Client: The target is a TfoX N-terminal domain-containing protein from Rubellimicrobium mesophilum: MDLAMRDRDLEQRLRADLTTRDGITETTMFGSLAFLLRGNLLACASHEGLLARLGRGNEGWALALPGVTTPMSGTRSMKGWVRLPPGLAADPALRARVLDAATAFVASLPPK

The starting nanobody is: EVQLVESGGGLVQAGGSLRLSCVASGITLSNSVMAWYRQPPGNERDWVATIYKDLTKYADSVKGRFTVSRDNAKNTLYLQMNSLEPEDTATYYCWDYFSKIWGQGTLVTVSS

Predicted starting complex, target first:
Amino acid sequence: MDLAMRDRDLEQRLRADLTTRDGITETTMFGSLAFLLRGNLLACASHEGLLARLGRGNEGWALALPGVTTPMSGTRSMKGWVRLPPGLAADPALRARVLDAATAFVASLPPK
Amino acid sequence: EVQLVESGGGLVQAGGSLRLSCVASGITLSNSVMAWYRQPPGNERDWVATIYKDLTKYADSVKGRFTVSRDNAKNTLYLQMNSLEPEDTATYYCWDYFSKIWGQGTLVTVSS
């Protein structure tokens, strides 16, 4: 059942996990909380779960988990990105692994 | 030293069952993302199943026939294989996504 567009609990968890990391900024994108690392999109929280940028070739382990998907931008799959459903995104150990992997990849990108 | 040791392979008739074990030492399996892969003769390793805590995911070719499970007290991963087919003939490996360690493999031969 679709209950809400935002997931305020997930937003709070991401904020707690990320706010102390150097170079992190927040914004609201399409009604969802998004986090940038030096100007590059790192992760988003919404009612659909945790969207994270792992980088092409780095997402395989996460996609092997049940319910983790490659997100779509229109008709185009966003290879290198994963979406964890809310149940998995609520797991602090898994969420930390995802955010660490995303941070490592996004940190390798030129800042904006 | 981290090791994964598979056992339980052997020769079995089509329609039969086997249970494979993967005993871990030097790591704790309880919060890791673990998988079974298999390598048919002359082919690449194919993903079979993943387990994270109580969550599991299976390759379409084994759904309904194979069950992955874990005994945290014994630090052991299991693969119960039922309704075996000749196409299931392979060397089976366990894999730890977080430590990036393979086991040495256990051979399963399914005769017609």

How does it sit?

Consultant: Numbering runs sequentially along each chain, not by an antibody scheme. The nanobody's CDR3 lies against the target's Trp61, Ala64 and Arg97, all in helices. CDR2 spans target residues Leu63 to Pro66 and reaches Asp91 and Leu94, while CDR1 touches Leu65. Every structure and binding effect here is computed, not measured. Each step substitutes nanobody residues in the parent sequence, meaning the best design so far, and is compared with it.

Client: The first step takes Val33 to Ile and Leu55 to Thr. They touch the target's Leu65 and Pro66, respectively.

Consultant: By the model, this variant is less likely to bind, and it has no reliable placement. Threonine may cover the proline ring poorly, but either substitution could be responsible.

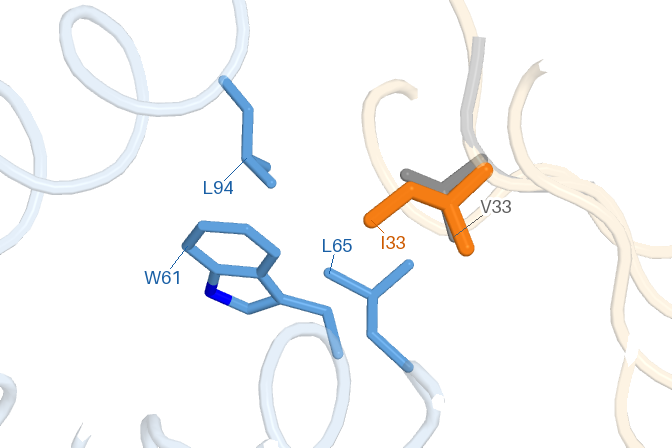
Val33 to Ile near target Trp61, Leu65 and Leu94, with the old side chain gray, the new one orange and target residues blue. In every panel, a dashed line is a polar contact in that particular model; the text follows the consensus of the predictions, so the two can differ.

Client: What about Tyr97 to Thr with Phe98 to Tyr? Both rest on target Trp61, with Tyr97 also meeting Ala64 and Phe98 meeting Arg97.

Consultant: Binding becomes far less likely in the model, with no dependable pose. Threonine probably cannot replace a broad ring against tryptophan, though the added hydroxyl at 98 may also matter.

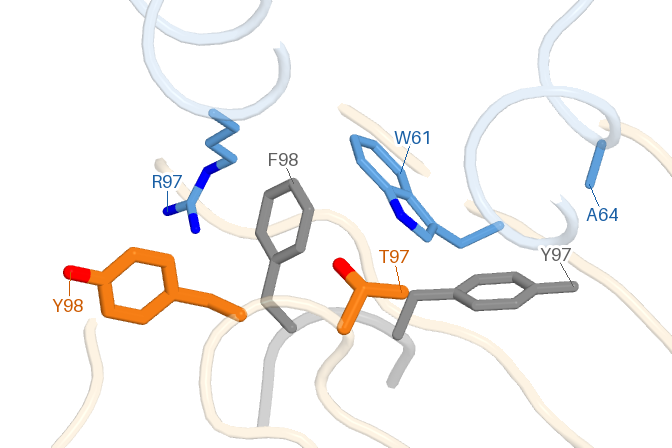
Tyr97 to Thr and Phe98 to Tyr near target Trp61, Ala64 and Arg97.

Client: Next come Lys53 to Ile and Phe98 to Glu. The lysine forms a salt bridge with target Asp91.

Consultant: The model makes this one much less likely to bind and cannot place it. Glutamate might seem suited to target Arg97, but the pair removes both a positive charge and an aromatic surface.

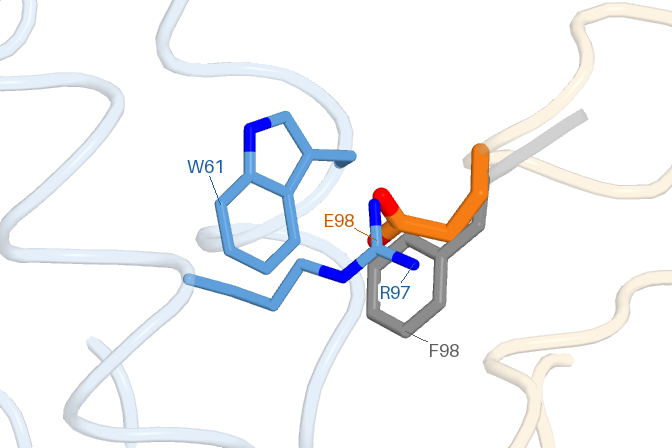
Phe98 to Glu near target Trp61 and Arg97, overlaid on the parent's pose.

Client: And Tyr52 to Ala with Thr56 to Phe? Tyr52 contacts target Leu65 and Leu94 and hydrogen-bonds to Asp91; Thr56 only grazes Pro66.

Consultant: The predicted chance of binding falls sharply, and no clear pose emerges. Alanine presumably leaves a gap where tyrosine serves both greasy and polar neighbors.

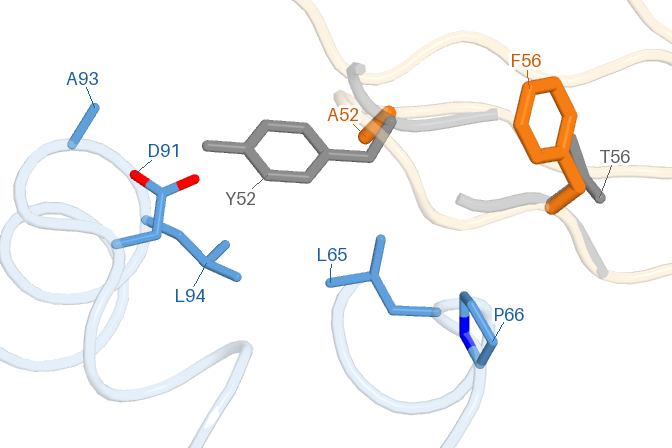
Tyr52 to Ala and Thr56 to Phe near target Leu65, Pro66, Asp91, Ala93 and Leu94, overlaid on the parent's pose.

Client: Suppose Lys53, the partner of target Asp91, goes to Arg, and Phe98, on target Trp61, goes to Leu.

Consultant: That is far less likely to bind, by the model, and its position is uncertain. Arginine keeps the charge, so the missing flat ring is the more plausible cause.

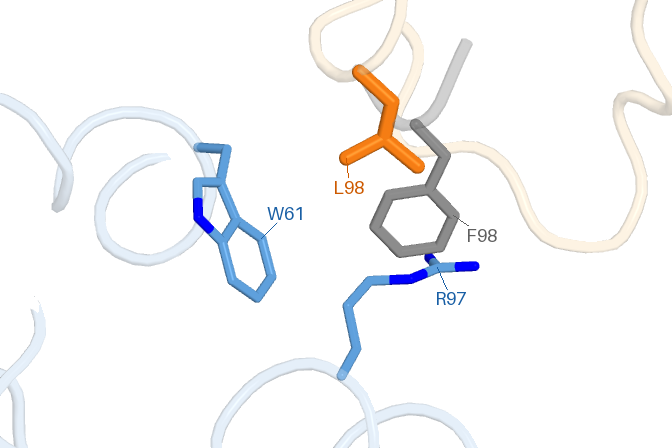
Phe98 to Leu near target Trp61 and Arg97.

Client: How about Tyr52 to Asn and Leu55 to Gly, at the contacts with target Leu65, Asp91, Leu94 and Pro66?

Consultant: The model finds binding much less likely, with no settled arrangement. Asparagine can hydrogen-bond but lacks tyrosine's reach, and glycine has no side chain to offer the proline.

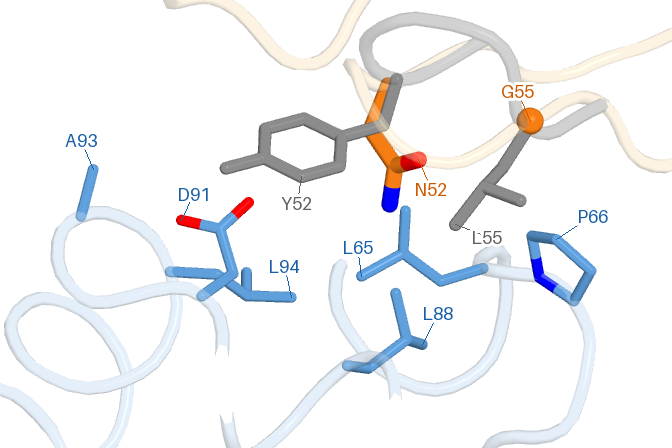
Tyr52 to Asn and Leu55 to Gly near target Leu65, Pro66, Leu88, Asp91, Ala93 and Leu94, overlaid on the parent's pose.

Client: Now Leu29 to Ile and Leu55 to Ser. Leu29 has no lasting target contact, while Leu55 leans on Pro66.

Consultant: The result is less likely to bind, by the model. Ile29 stays out of the interface and Ser55 still touches target Pro66, probably with less nonpolar surface than leucine.

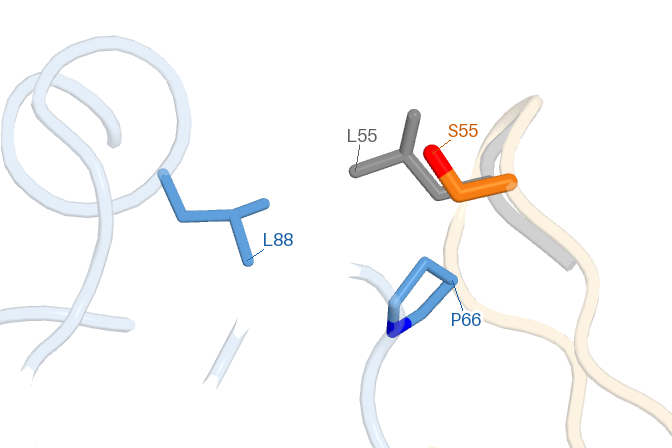
Leu55 to Ser near target Pro66 and Leu88.

Client: What of Thr56 to Tyr and Lys57 to Tyr? Thr56 brushes target Pro66; Lys57 lies along Ala64 and Pro66 and hydrogen-bonds to the Leu63 backbone.

Consultant: Modelled binding is far less likely, and the pose is unresolved. Bulky rings may not fit where lysine's slender chain reaches a backbone oxygen.

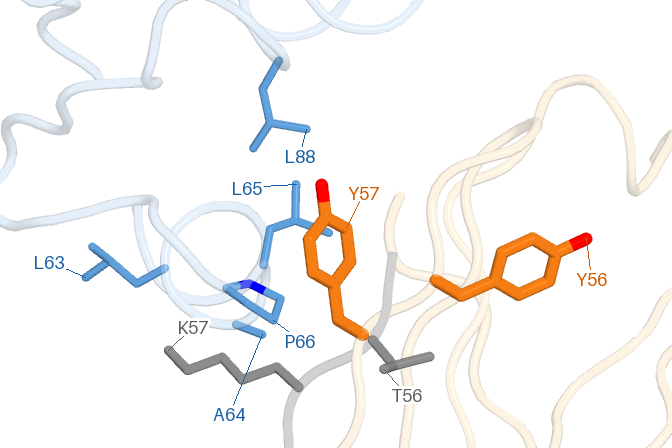
Lys57 to Tyr and Thr56 to Tyr near target Leu63, Ala64, Leu65, Pro66 and Leu88.

Client: Take Lys53 to Gln and Leu55 to Ile, facing target Asp91 and Pro66.

Consultant: However mild they look, the model rates the pair much less likely to bind and finds no firm placement. Glutamine cannot form a salt bridge, and isoleucine's branch near the backbone may fit poorly.

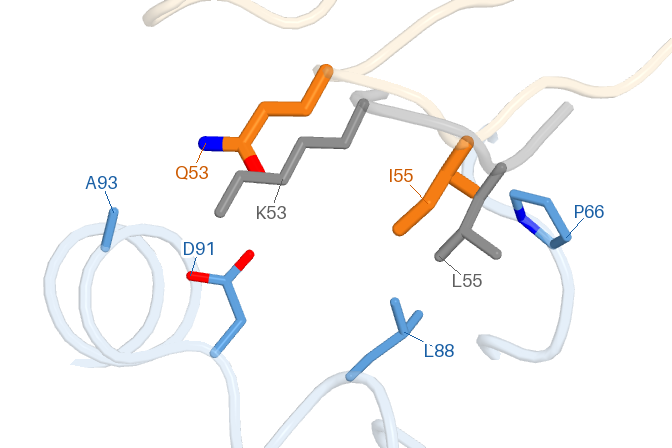
Leu55 to Ile and Lys53 to Gln near target Pro66, Leu88, Asp91 and Ala93.

Client: Then Leu55 to Phe, at target Pro66, with Tyr97 to Val, at Trp61 and Ala64?

Consultant: Again the model says far less likely to bind, without a trustworthy pose. A ring gained at 55 apparently cannot make up for one lost at 97, and might itself crowd the site.

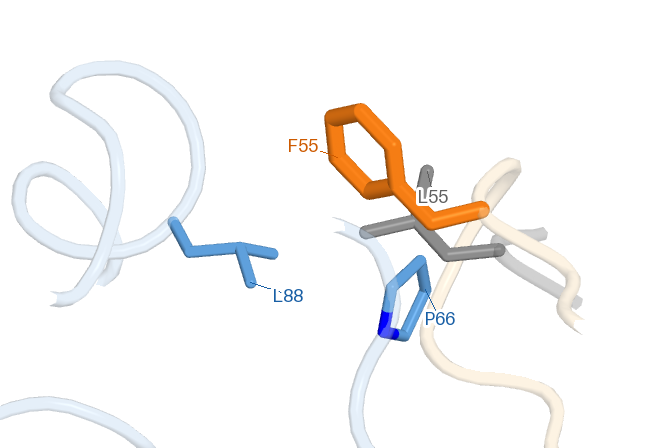
Leu55 to Phe near target Pro66 and Leu88.

Client: Thr50 sits against target Ala64. What happens with Thr50 to Leu and Phe98 to Asp, at Trp61 and Arg97?

Consultant: The likelihood of binding drops steeply in the model, and the nanobody finds no definite seat. Leucine may be too large there, while aspartate puts charge beside the tryptophan.

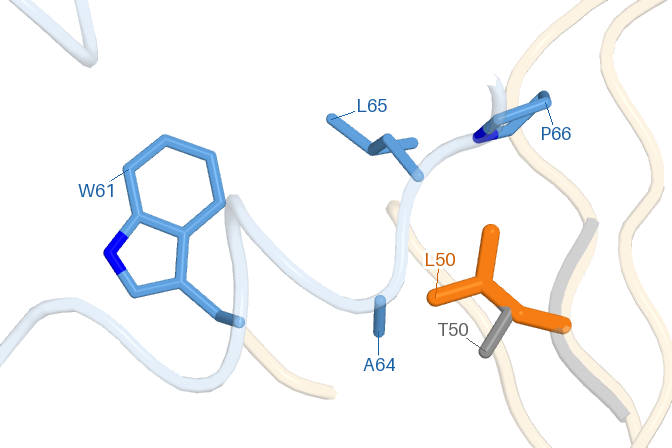
Thr50 to Leu near target Trp61, Ala64, Leu65 and Pro66, overlaid on the parent's pose.

Client: And Thr50 to Asp with Lys57 to Pro? Both touch target Ala64, and the lysine bonds to the Leu63 backbone.

Consultant: This is much less likely to bind, by the model, with no credible pose. Proline cannot donate that hydrogen bond and may distort the strand; aspartate could bury an unpaired charge.

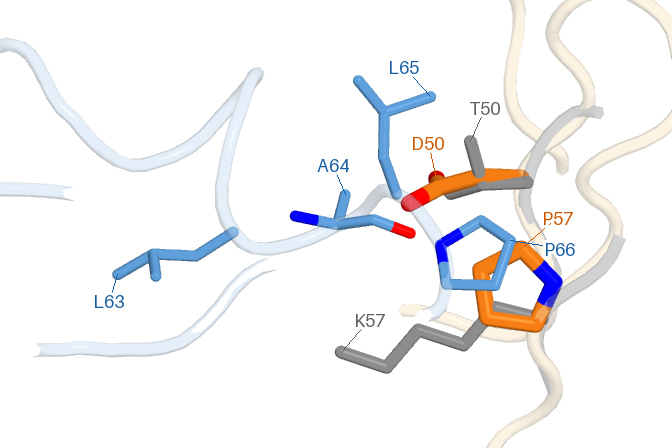
Lys57 to Pro and Thr50 to Asp near target Leu63, Ala64, Leu65 and Pro66, overlaid on the parent's pose.

Client: At those same contacts, what about Thr50 to Lys and Lys57 to Val?

Consultant: The model again judges binding far less likely and leaves the placement open. A lysine at 50 probably lacks room, and valine's side chain cannot bond to the target backbone.

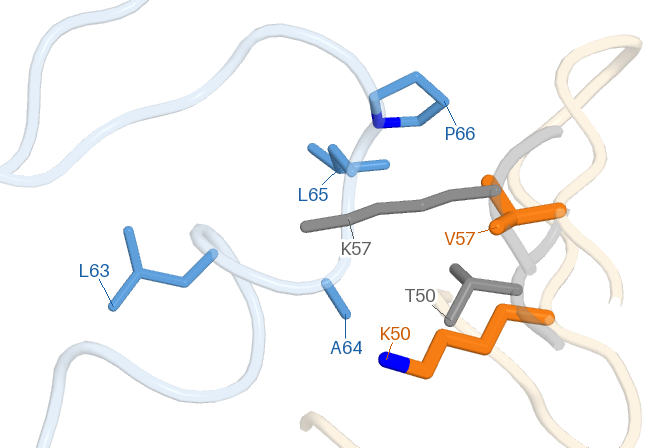
Lys57 to Val and Thr50 to Lys near target Leu63, Ala64, Leu65 and Pro66.

Client: Consider Leu55 to Met, on target Pro66, and Phe98 to Tyr, on Trp61 and Arg97.

Consultant: It is less likely to bind, by the model, and has no assured pose. Both keep similar chemistry, so these sites may be particular about shape.

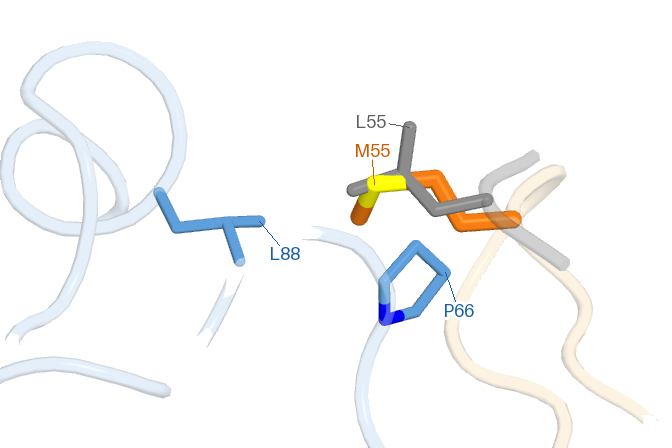
Leu55 to Met near target Pro66 and Leu88.

Client: Next, Val33 to Ile, at target Leu65, with Thr56 to Ser, at the edge of Pro66.

Consultant: By the model this is more likely to bind, so it becomes the parent sequence. Ile33 keeps target Leu65 and also reaches Trp61, while Ser56 still just skims Pro66. The extra nonpolar contact is a plausible reason. It also suggests Thr55 was the trouble in the first step.

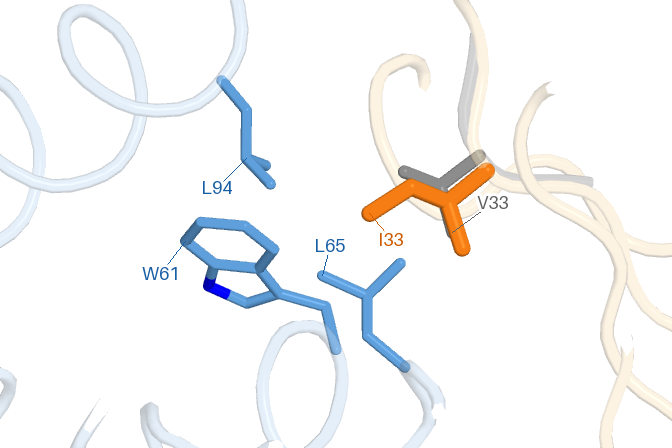
Val33 to Ile near target Trp61, Leu65 and Leu94.

Client: What about Thr50 to Ser and Ser99 to Ala? Thr50 touches target Ala64; Ser99 makes no consistent contact.

Consultant: The model considers this more likely to bind, and both substitutions carry forward. Ser50 still meets target Ala64 and Ala99 stays clear, so the contacts do not explain the gain.

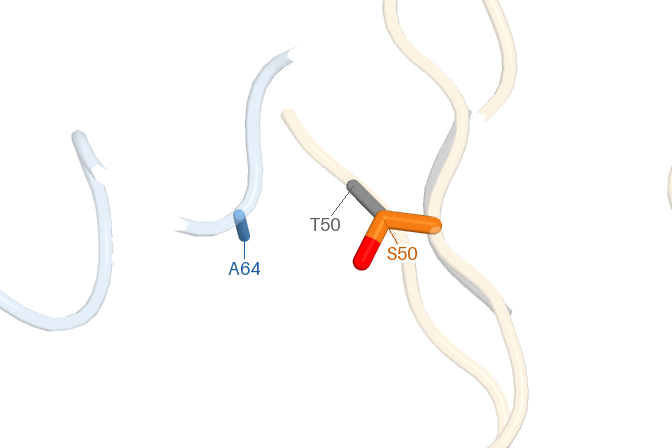
Thr50 to Ser near target Ala64.

Client: Now Tyr52 to Val, at target Leu65, Asp91 and Leu94, with Tyr97 to His, at Trp61 and Ala64.

Consultant: Binding is far less likely by the model, which offers no convincing pose. Valine loses the hydroxyl, and histidine's smaller, more polar ring may suit the tryptophan less well.

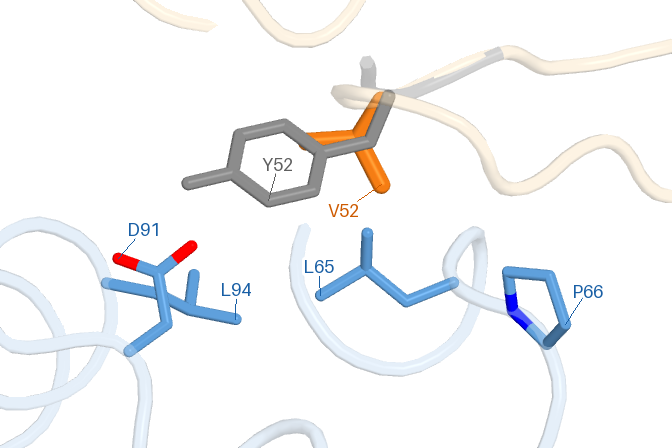
Tyr52 to Val near target Leu65, Pro66, Asp91 and Leu94, overlaid on the parent's pose.

Client: And Ile33 to Leu with Lys53 to Arg? Ile33 contacts target Trp61 and Leu65; Lys53 pairs with Asp91.

Consultant: This design is more likely to bind, by the model, and takes over as the parent sequence. Leu33 trades target Trp61 for Ala64 and keeps Leu65, while Ser50 stops packing against Ala64. Arg53 retains the salt bridge. Leucine may fit better, or arginine may hold the carboxylate better; the step cannot separate them.

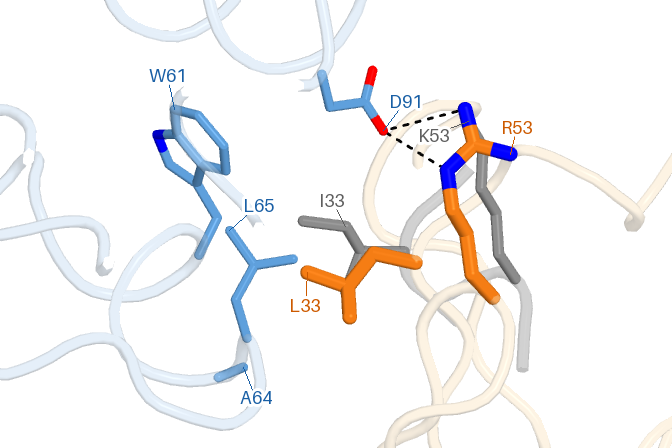
Ile33 to Leu and Lys53 to Arg near target Trp61, Ala64, Leu65 and Asp91.

Client: How about Tyr52 to Ile and Phe98 to Trp? Tyr52 now touches target Leu88 as well as Leu65, Asp91 and Leu94; Phe98 lies on Trp61 and Arg97.

Consultant: The model ranks it much less likely to bind. Trp98 keeps the same partners, and Lys57 gains a hydrogen bond to the backbone of target Val68. Ile52 touches Leu65, Pro66 and Leu94 but loses Leu88 and the bond to Asp91, which plausibly accounts for much of the drop.

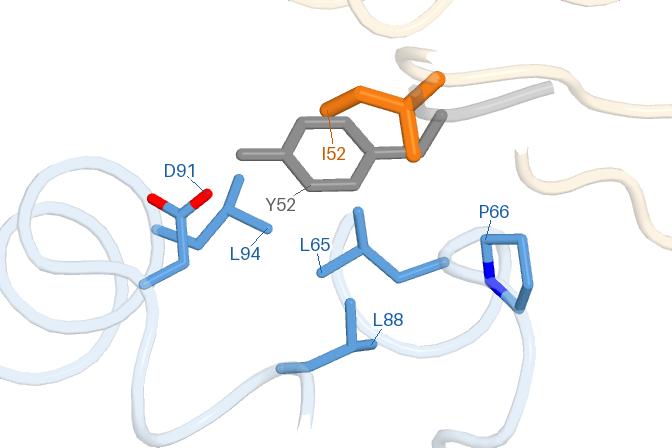
Tyr52 to Ile near target Leu65, Pro66, Leu88, Asp91 and Leu94.

Client: Which design is best overall?

Consultant: The one carrying Leu33, Ser50, Arg53, Ser56 and Ala99: EVQLVESGGGLVQAGGSLRLSCVASGITLSNSLMAWYRQPPGNERDWVASIYRDLSKYADSVKGRFTVSRDNAKNTLYLQMNSLEPEDTATYYCWDYFAKIWGQGTLVTVSS

By the model it is far more likely to bind than the start, and its interface is confidently predicted.

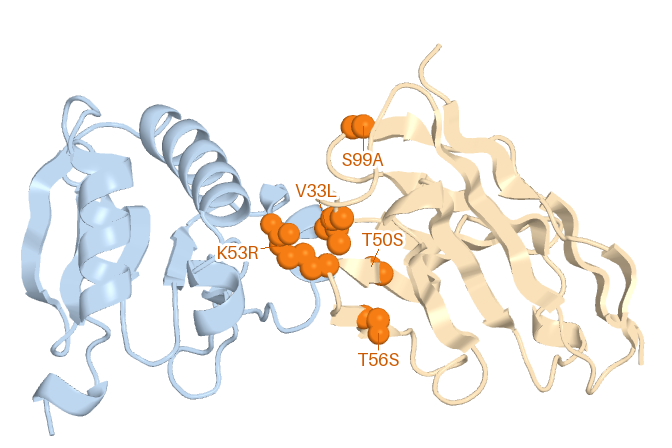
The final complex, with the target pale blue, the nanobody pale orange and side chains that differ from the start as orange spheres.

Client: So what does this target want from a binder?

Consultant: The predictions favor aromatic rings on the target's Trp61, supplied by Tyr97 and Phe98. At target Asp91 they favor a positive residue at 53 alongside Tyr52, whose hydroxyl bonds to the aspartate while its ring meets Leu65, Leu88 and Leu94. Leucines suit position 33, against target Ala64 and Leu65, and position 55, against Pro66 and Leu88. The target backbone takes hydrogen bonds from small Ser50 at Ala64 and long Lys57 at Leu63.

They disfavor large or charged residues at 50, rings at 56, loss of the charge at 53, and replacement of Tyr52, Leu55, Lys57, Tyr97 or Phe98, even by close relatives. Since substitutions always come in pairs here, each single-position preference remains an inference.